# A minibinder against an XRE family transcriptional regulator

The target is an XRE family transcriptional regulator; the sequence may cover only one of its domains.

Target sequence: MEHLRRLRKVINWLIFKEIAENERALAETLGYTKSSFSQIATGKVPLSEKFMKRICSLDENINFVWLQSGEGEMFLSNNLNSEDGGVAVPKDAWEIIKQQAESLSARDKQIDELMEMLKEQIQENKKINARREGNASSAVAV

Starting binder, 93 residues: SDERERQIRRTVALLMRLARLLLRRGRREARARRAAAGDDEDEEEREEREEEEEEEIQSSTRATVFAVAREAAAAMPAADQERFVHLFLDAMA

Here is the predicted structure of the unmutated complex.
């Protein structure tokens, strides 16, 4: 149970970092069918040490001992701020979201409202970050 | 820093609500397609199709939520990015 939650975190991280495009691509990279991979990820097939070593090999920053036992931290270093560790914003993230909504014939006001709230939250985070950077400099654009 | 933590957690909460609503919409639309088609498939064929539909709904939902999550993380300082990623991955697990 706990190890399956840790495995899911690793899978999601690899997709979030775009090391794998999606779970199907991840399974193929690891040499598994989507069905076999799903059975491991849901606990229908035991999670082997071989599988854990193989999935951890896709990113050197993943802590194998943490995946296996839960001891320590998920990541070996806080190297999330490197060029690749600093999360690049996909230039078309908002366009992808709009296309998916249109494709699904989305008239769901709740989703539209959530997207607007998320956009506002992202803008607020940008303001906080810009203010902190600006405090290190006396230059202010008024 | 309490303000920063609150903003990070709010962002994660909004992303999780988005994920749930996208799943609900995808499943509703899949049911509508099945009802409109009115097919009398074999039980085994129907189960396989429904599994494939659910996988596609899940995959599409993750793609959308992760795209927004990446944009949200990029708007944060590096230290906040680490905290956000831990909270987001835990919530998505």
């Amino acid at each position: 149970m706990e190890h399956l939650r840790r495995l899911r975190k690793v899978i999601n991280w690899l997709i979030f970092k775009e090391i794998a495009e999606n779970e199907r691509a991840l399974a193929e990279t690891l040499g598994y069918t989507k069905s076999s991979f799903s059975q491991i990820a849901t606990g229908k097939v035991p999670l082997s040490e071989k599988f854990m070593k193989r999935i951890c090999s896709l990113d050197e920053n993943i802590n194998f001992v943490w995946l296996q036992s839960g001891e320590g931290e998920m990541f070996l270093s806080n190297n999330l701020n490197s060029e690749d560790g600093g999360v690049a914003v996909p230039k078309d993230a908002w366009e992808i979201i709009k296309q998916q909504a249109e494709s699904l014939s989305a008239r769901d006001k709740q989703i539209d409202e959530l997207m607007e709230m998320l956009k506002e939250q992202i803008q607020e985070n940008k303001k906080i970050n810009a203010r902190r950077e600006g405090n290190a400099s006396s230059a202010v654009a008024v | 820093s309490d303000e920063r933590e609150r903003q990070i957690r709010r962002t994660v909460a909004l992303l999780m609500r988005l994920a749930r609503l996208l799943l609900r919409r995808g499943r509703r639309e899949a049911r509508a397609r099945r009802a409109a088609a009115g097919d009398d498939e074999d039980e085994e064929e129907r189960e396989e199709r429904e599994e494939e539909e659910e996988e596609e709904i899940q995959s599409s939902t993750r793609a959308t939520v992760f795209a927004v999550a990446r944009e949200a993380a990029a708007a944060m300082p590096a230290a906040d990015q680490e905290r956000f990623v831990h909270l987001f991955l835990d919530a998505m697990a």

Structures and effects alike are computed, the effects being judged at the modelled interface, and nothing here has been measured.

## Helix 1 along the target's Leu114–Ile128 stretch

The first variant makes two swaps in binder helix 1: alanine in place of Gln7 and leucine in place of Arg17. In the parent, here the starting design, Gln7 hydrogen-bonds to target Gln121 and lies against Ile128, while Arg17 rests on target Leu114. Predicted affinity is about level, so the parent stays. Ala7 keeps only light contact with Gln121, Asn125 and Ile128, whereas Leu17 reaches both Ile97 and Leu114. Added greasy contact may offset the lost hydrogen bond, but the pair cannot be separated.

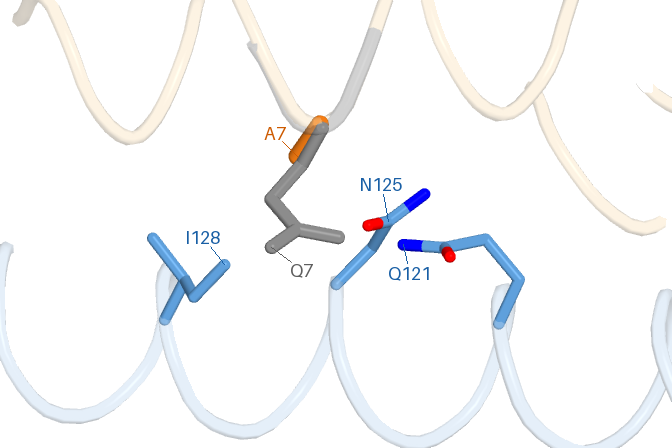
Alanine in place of Gln7, with the old binder laid onto the new pose: old side chain gray, new one orange, and target Gln121, Asn125 and Ile128 blue. Here and below, any dashes link polar atoms that lie close in one sampled model; a bond that most other predictions lack is treated as absent in the text.

Next comes tyrosine in place of Glu29, near the far end of helix 1, where the glutamate sits against target Leu104. The variant ranks about the same as the parent, which is kept. Tyr29 makes only marginal contact with Leu104 and Ser105. Nearby, binder Arg25 gains a hydrogen bond to the backbone of target Ala106, while binder His86 loses its contact with Phe75. The larger aromatic ring seems to find little extra surface here.

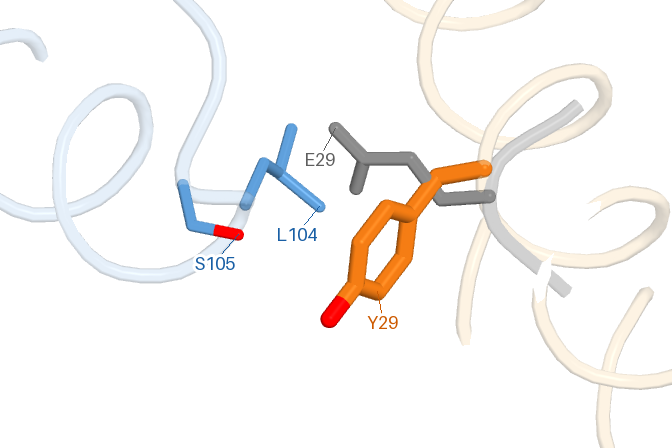
Tyrosine in place of Glu29, with target Leu104 and Ser105.

Serine in place of Thr11 is a small swap in the middle of helix 1. The threonine lightly touches target Leu118, Gln121 and Asn125. Predicted binding is essentially unchanged, and the parent remains. Ser11 keeps the same light contacts, as might be expected from a side chain that retains the hydroxyl and loses only a methyl group.

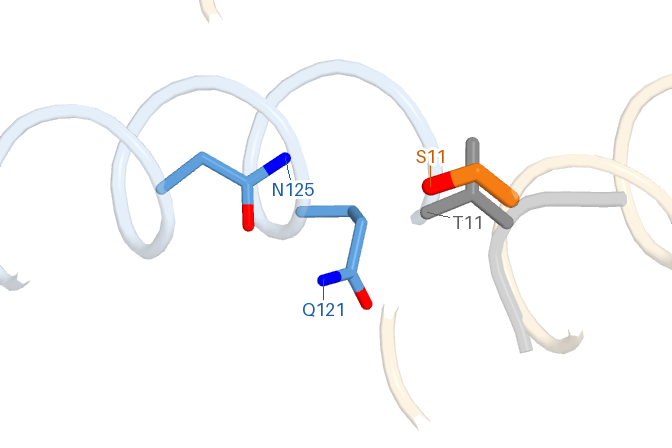
Serine in place of Thr11, with target Gln121 and Asn125.

## Leu14 and the end of helix 3

This variant puts tryptophan in place of Leu14 and glutamate in place of Asp90. Leu14 sits among target Leu114, Met117, Leu118 and Gln121; Asp90, in helix 3, forms salt bridges with target Arg5 and Lys9. The variant ranks lower than the parent, which is retained. The model does not place the complex reliably, so no new contacts can be read. Tryptophan is much bulkier than leucine and may not fit, though the glutamate could also contribute.

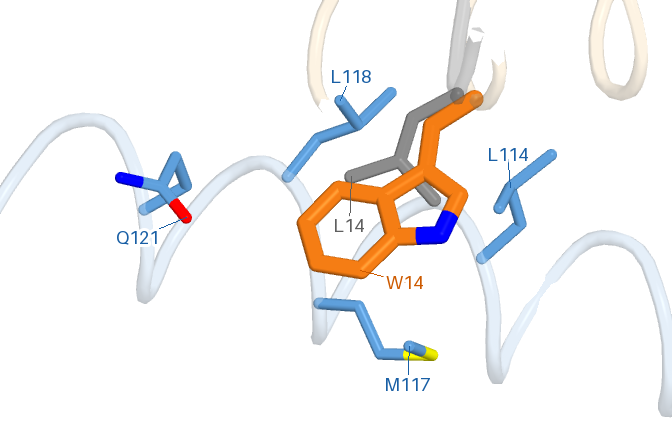
Tryptophan in place of Leu14, with target Leu114, Met117, Leu118 and Gln121.

The same helix 3 position is then tested alone, with valine in place of Asp90, whose two salt bridges are still present in the parent. The variant is expected to be a weaker binder, and the swap is dropped. Its binding pose is again too uncertain to interpret. The likely reason is charge: valine has none to offer Arg5 and Lys9.

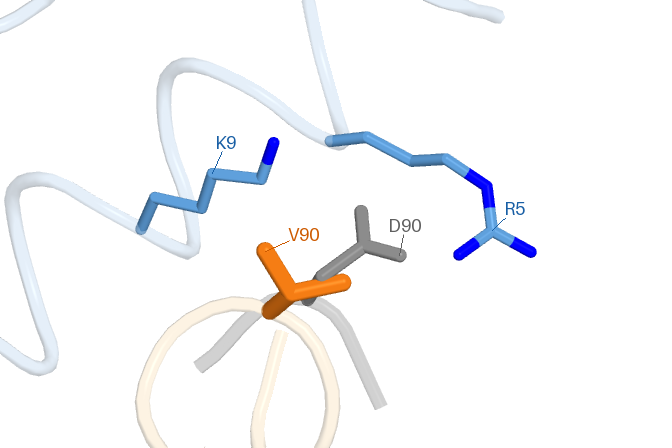
Valine in place of Asp90, with target Arg5 and Lys9.

## The ends of helix 1 and the start of helix 2

At the beginning of helix 1, phenylalanine takes the place of Arg4, which lies close to target Arg132, positive charge facing positive charge. Predicted affinity rises, and Phe4 is carried forward in a new parent. The ring itself touches Arg132 only lightly, while neighboring binder Glu3 now contacts target Ile128. Since Phe4 gains so little contact, relief from the like-charge clash is the more probable source of the improvement.

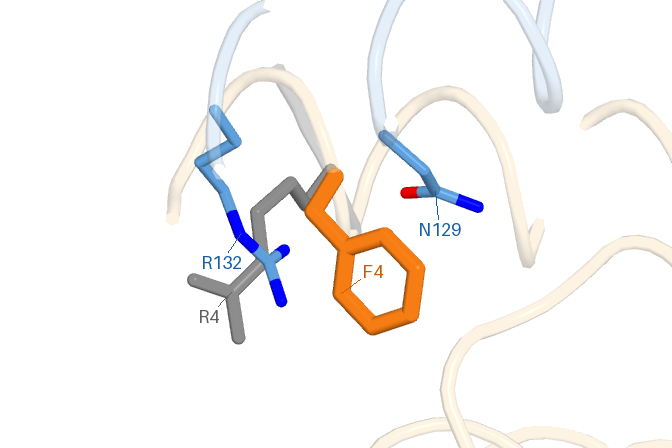
Phenylalanine in place of Arg4, with target Asn129 and Arg132.

Asparagine in place of Glu55 tests the start of helix 2, where the glutamate forms a salt bridge with target Lys34. The outcome is a near tie, and the parent keeps Glu55. Asn55 is shorter and uncharged, and has only slight contact with Lys34. The lost salt bridge apparently carries little weight in the prediction.

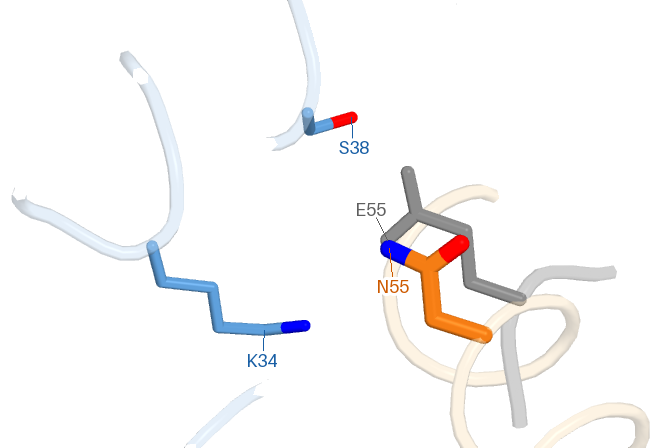
Asparagine in place of Glu55, with target Lys34 and Ser38.

Back near the end of helix 1, glutamate replaces Arg28, which forms a salt bridge with target Asp108. Predicted binding is far weaker, and Arg28 stays. No trustworthy pose emerges for the variant. Reversing the charge would set negative against negative at Asp108, which probably accounts for much of the drop.

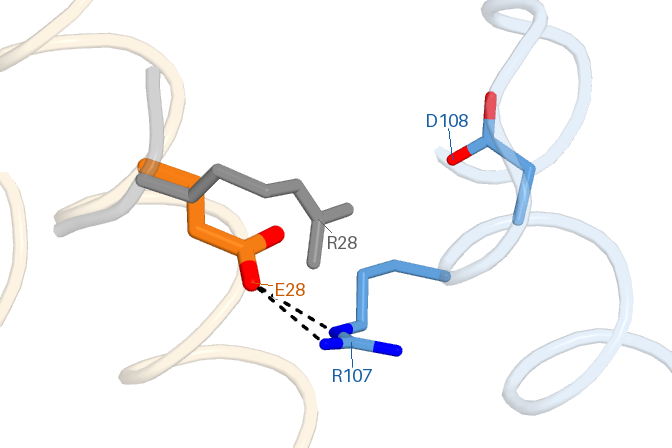
Glutamate in place of Arg28, with target Arg107 and Asp108.

Position 55 returns with glutamine in place of Glu55, again starting from the salt bridge to target Lys34. This variant, too, is predicted to bind about as well as the parent, which does not change. Gln55 hydrogen-bonds to Lys34, and binder Arg62 gains contact with target Glu23. Like asparagine, glutamine gives up the charge without a visible penalty.

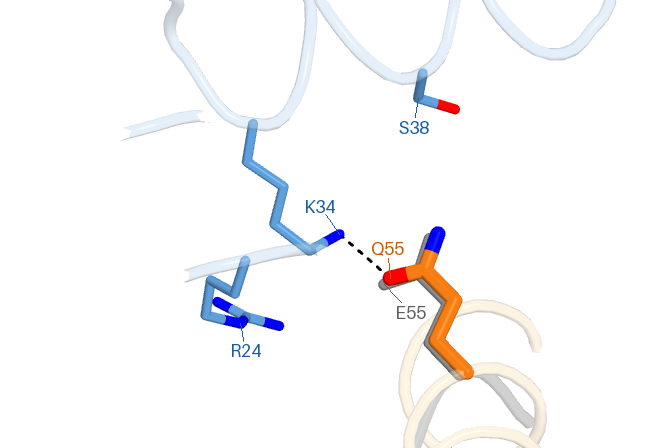
Glutamine in place of Glu55, with binder Arg24 and target Lys34 and Ser38.

## Position 21 and the facing sides of helices 2 and 3

Arginine now takes the place of Leu21 in helix 1, where the leucine lies on target Gln110 and Ile111. The variant ranks higher, and Arg21 joins Phe4 in the parent. It keeps contact with Gln110 and Ile111 while adding a hydrogen bond to Gln110 and a salt bridge with Asp108. A long side chain with a positive charge plausibly serves both the greasy and the acidic parts of this patch.

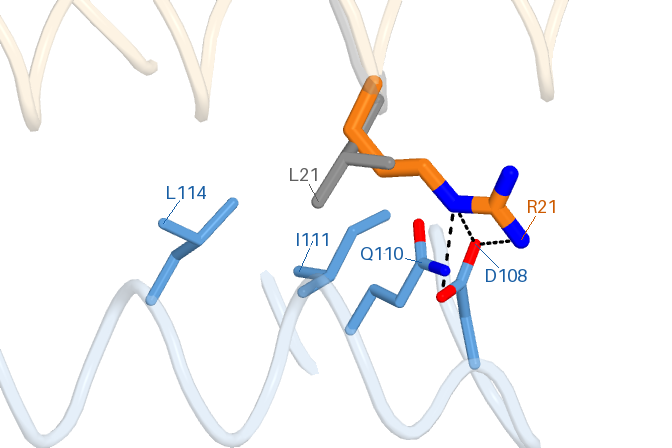
Arginine in place of Leu21, with target Asp108, Gln110, Ile111 and Leu114.

Two swaps follow together: phenylalanine in place of Ala73 in helix 2, and threonine in place of Glu82 in helix 3. Ala73 touches target Val87; Glu82 lies against target Asn78 and Leu80. The pair is predicted to bind more strongly, and both swaps enter the parent. Phe73 spans Phe16, Leu80 and Val87, and Thr82 hydrogen-bonds to the backbone of Asn78. Binder Arg62 loses contacts with Asn12, Ile15 and Glu23. The larger hydrophobic surface at 73 is a likely contributor, but the shares of the two swaps are unknown.

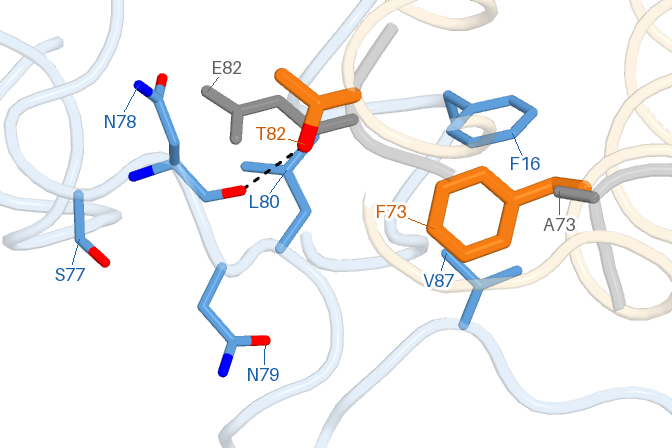
Phenylalanine in place of Ala73 and threonine in place of Glu82, with target Phe16, Ser77, Asn78, Asn79, Leu80 and Val87.

The next variant has three swaps: tyrosine in place of Phe4, isoleucine in place of Thr64 in helix 2, and glycine in place of Pro77 in the loop before helix 3. In the parent, Phe4 grazes target Arg132, Thr64 has light contact with Ala101 and Leu104, and Pro77 rests on Asn129. Predicted affinity improves again, and all three swaps are kept. Tyr4 contacts Ile128 and Arg132, Ile64 settles against Gln100, Ala101 and Leu104, and the backbone of Gly77 hydrogen-bonds to Asn129. Greater contact at 4 and 64 fits the gain, though no single swap can be credited.

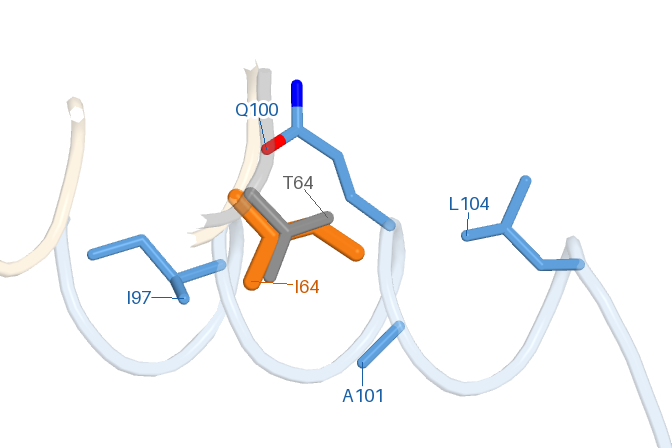
Isoleucine in place of Thr64, with target Ile97, Gln100, Ala101 and Leu104.

## Positions 21 and 64, and the core of helix 2

Two recent positions change again, with glutamine in place of Arg21 and alanine in place of Ile64. The parent's Arg21 has its salt bridge with target Asp108 and hydrogen bond to Gln110; Ile64 covers Gln100, Ala101 and Leu104. The variant comes out roughly even, and the parent stands. Gln21 touches only Ile111 and Leu114, and Ala64 has faint contact with Ile96, Ile97 and Gln100. Binder Arg28 now forms a salt bridge with Asp108, which may replace the charge pairing lost at 21.

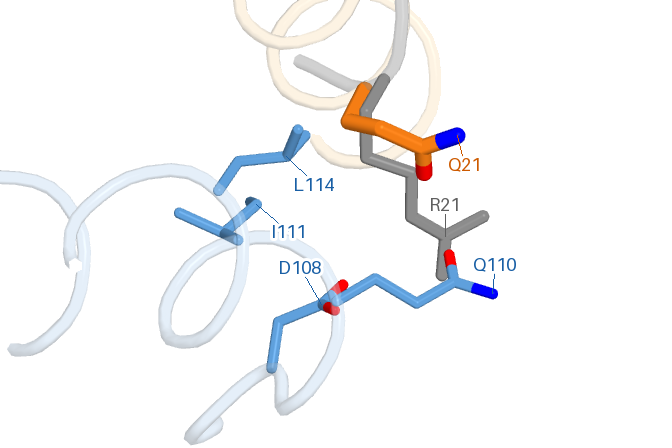
Glutamine in place of Arg21, with target Asp108, Gln110, Ile111 and Leu114.

Three swaps then fall in helices 2 and 3: methionine in place of Val68, tryptophan in place of Arg70, and glutamine in place of Leu89. Val68 sits among target Trp94, Ile97, Met115 and Leu118. Arg70 hydrogen-bonds to the backbone of Ile15 and Phe16, and Leu89 lies against Lys9, Asn12, Trp13 and Met74. The variant ranks far below the parent, which is unchanged. The whole binder shifts: Met68 loses Trp94 and Ile97, Trp70 moves onto Trp13, Phe16 and Phe75, and Gln89 has only slight contact with Ile15. Polar glutamine in a greasy pocket and the loss of arginine's hydrogen bonds are both plausible causes, but they cannot be separated.

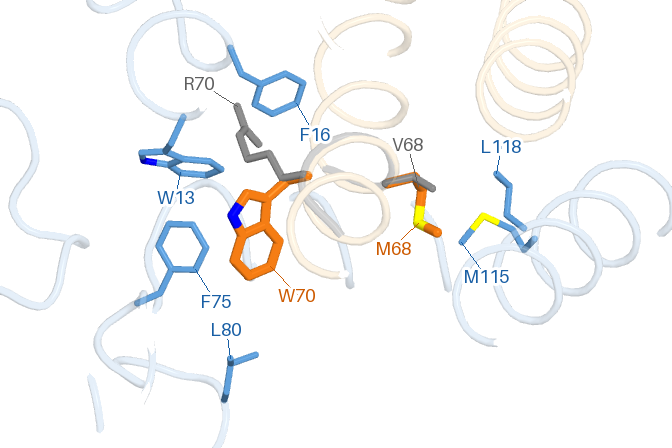
Tryptophan in place of Arg70 and methionine in place of Val68, with the old binder laid onto the new pose and target Trp13, Phe16, Phe75, Leu80, Met115 and Leu118.

Another variant combines isoleucine in place of Leu18, lysine in place of Arg21 and leucine in place of Ile64. Leu18 lies on target Met115 and Leu118; Arg21 and Ile64 have the contacts already described. Predicted binding barely moves, and none of the swaps is adopted. Ile18 adds Leu114, Lys21 keeps the hydrogen bond to Gln110 but not the salt bridge with Asp108, and Leu64 adds Ile97 and Met115. These are like-for-like swaps in size and character, which fits the level result.

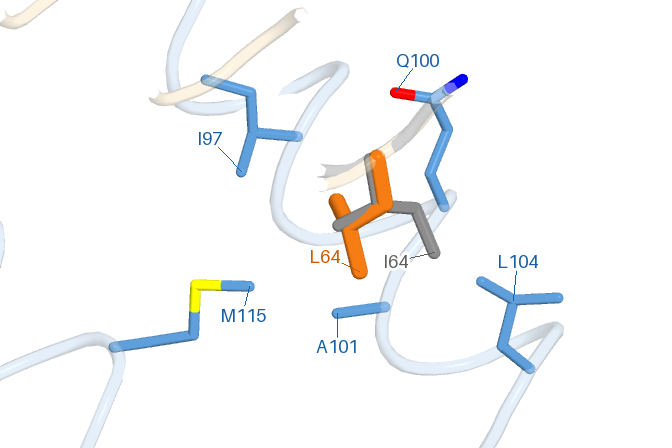
Leucine in place of Ile64, with target Ile97, Gln100, Ala101, Leu104 and Met115.

In the middle of helix 2, isoleucine replaces Val68 and methionine replaces Glu71. Val68 touches target Trp94, Ile97, Met115 and Leu118, while Glu71 lies against Trp94. The variant is expected to be a stronger binder, and both swaps pass into the parent. Ile68 keeps Trp94, Ile97 and Leu118, and Met71 reaches Val89, Ala93, Trp94 and Ile97. An uncharged, greasy side chain at 71 suits these mostly hydrophobic neighbors, though the gain belongs to the pair.

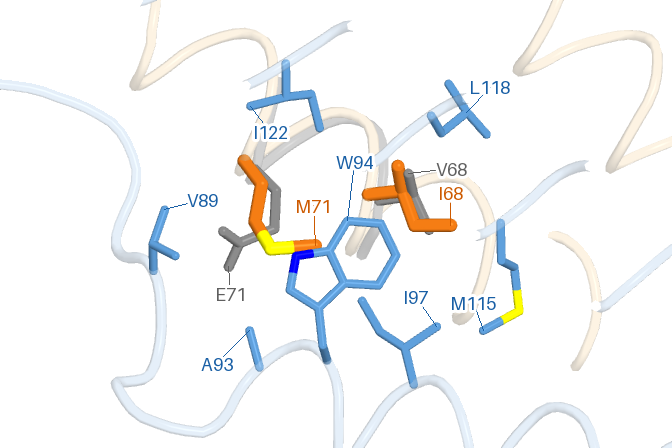
Isoleucine in place of Val68 and methionine in place of Glu71, with target Val89, Ala93, Trp94, Ile97, Met115, Leu118 and Ile122.

## Glu29 and Ser60 beside the target's 104–106 loop

Glutamine in place of Glu29 is paired with glutamate in place of Ser60 in helix 2. In the parent, Glu29 hydrogen-bonds to the backbone of target Ala106 and touches Ser105, while Ser60 lies on Leu104. Predicted affinity falls, and both swaps are discarded. Gln29 loses the hydrogen bond and has only weak contact with the loop; Glu60 still meets Leu104, but binder Leu22 and Ile57 no longer do. A charged residue beside Leu104 may be unfavorable, yet the two effects remain entangled.

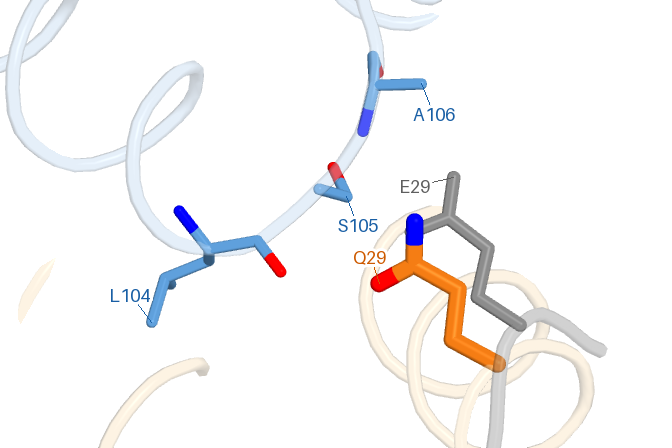
Glutamine in place of Glu29, with target Leu104, Ser105 and Ala106.

## The best design

The best design is the parent that survives this last comparison. It differs from the start by Tyr4, Arg21, Ile64, Ile68, Met71, Phe73, Gly77 and Thr82, and its predicted binding is far stronger.

Best binder: SDEYERQIRRTVALLMRLARRLLRRGRREARARRAAAGDDEDEEEREEREEEEEEEIQSSTRAIVFAIARMAFAAMGAADQTRFVHLFLDAMA

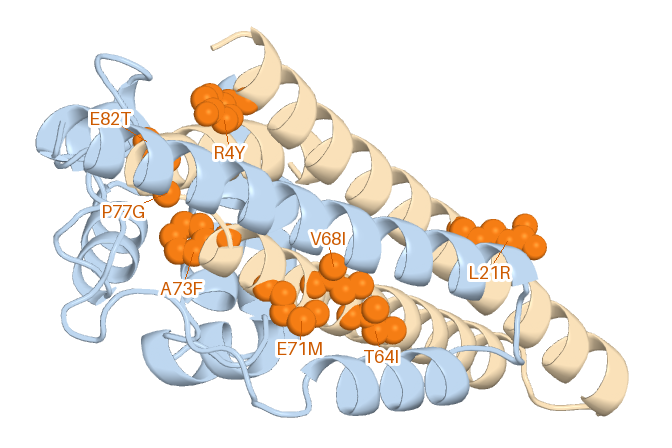
The whole complex, with the target pale blue, the binder pale orange, and the side chains that differ from the start as orange spheres.

## What this target wants from a binder

The predictions favor a greasy helix 2 face against the target's Phe16, Val87, Val89, Trp94 and Ile97: isoleucine at 68, methionine at 71 and phenylalanine at 73. Each arrived with a partner, so their separate worth is unproven. Position 64 is less decisive, since alanine and leucine, each tested alongside other swaps, match isoleucine.

Charge matters at the edges. Asp90 should stay, facing target Arg5 and Lys9, because valine alone weakens predicted binding. Arg28 should stay near target Asp108, because glutamate there is strongly disfavored. Arginine at 21 improves on leucine, though glutamine and lysine hold level in combined variants, so its charge may not be essential. At position 4, the predictions favor an aromatic residue over an arginine facing target Arg132.

Leu14, Arg70 and Leu89 are best left alone: the variants that change them do worse, although always with other swaps. Positions 11 and 55 tolerate the small or polar replacements tried. Glu29 is ambiguous, level with tyrosine in an early parent but worse as glutamine alongside Glu60.

What to avoid, then, is like charge against like, loss of the acid at 90, and, more tentatively, oversized or polar side chains where leucine already fits.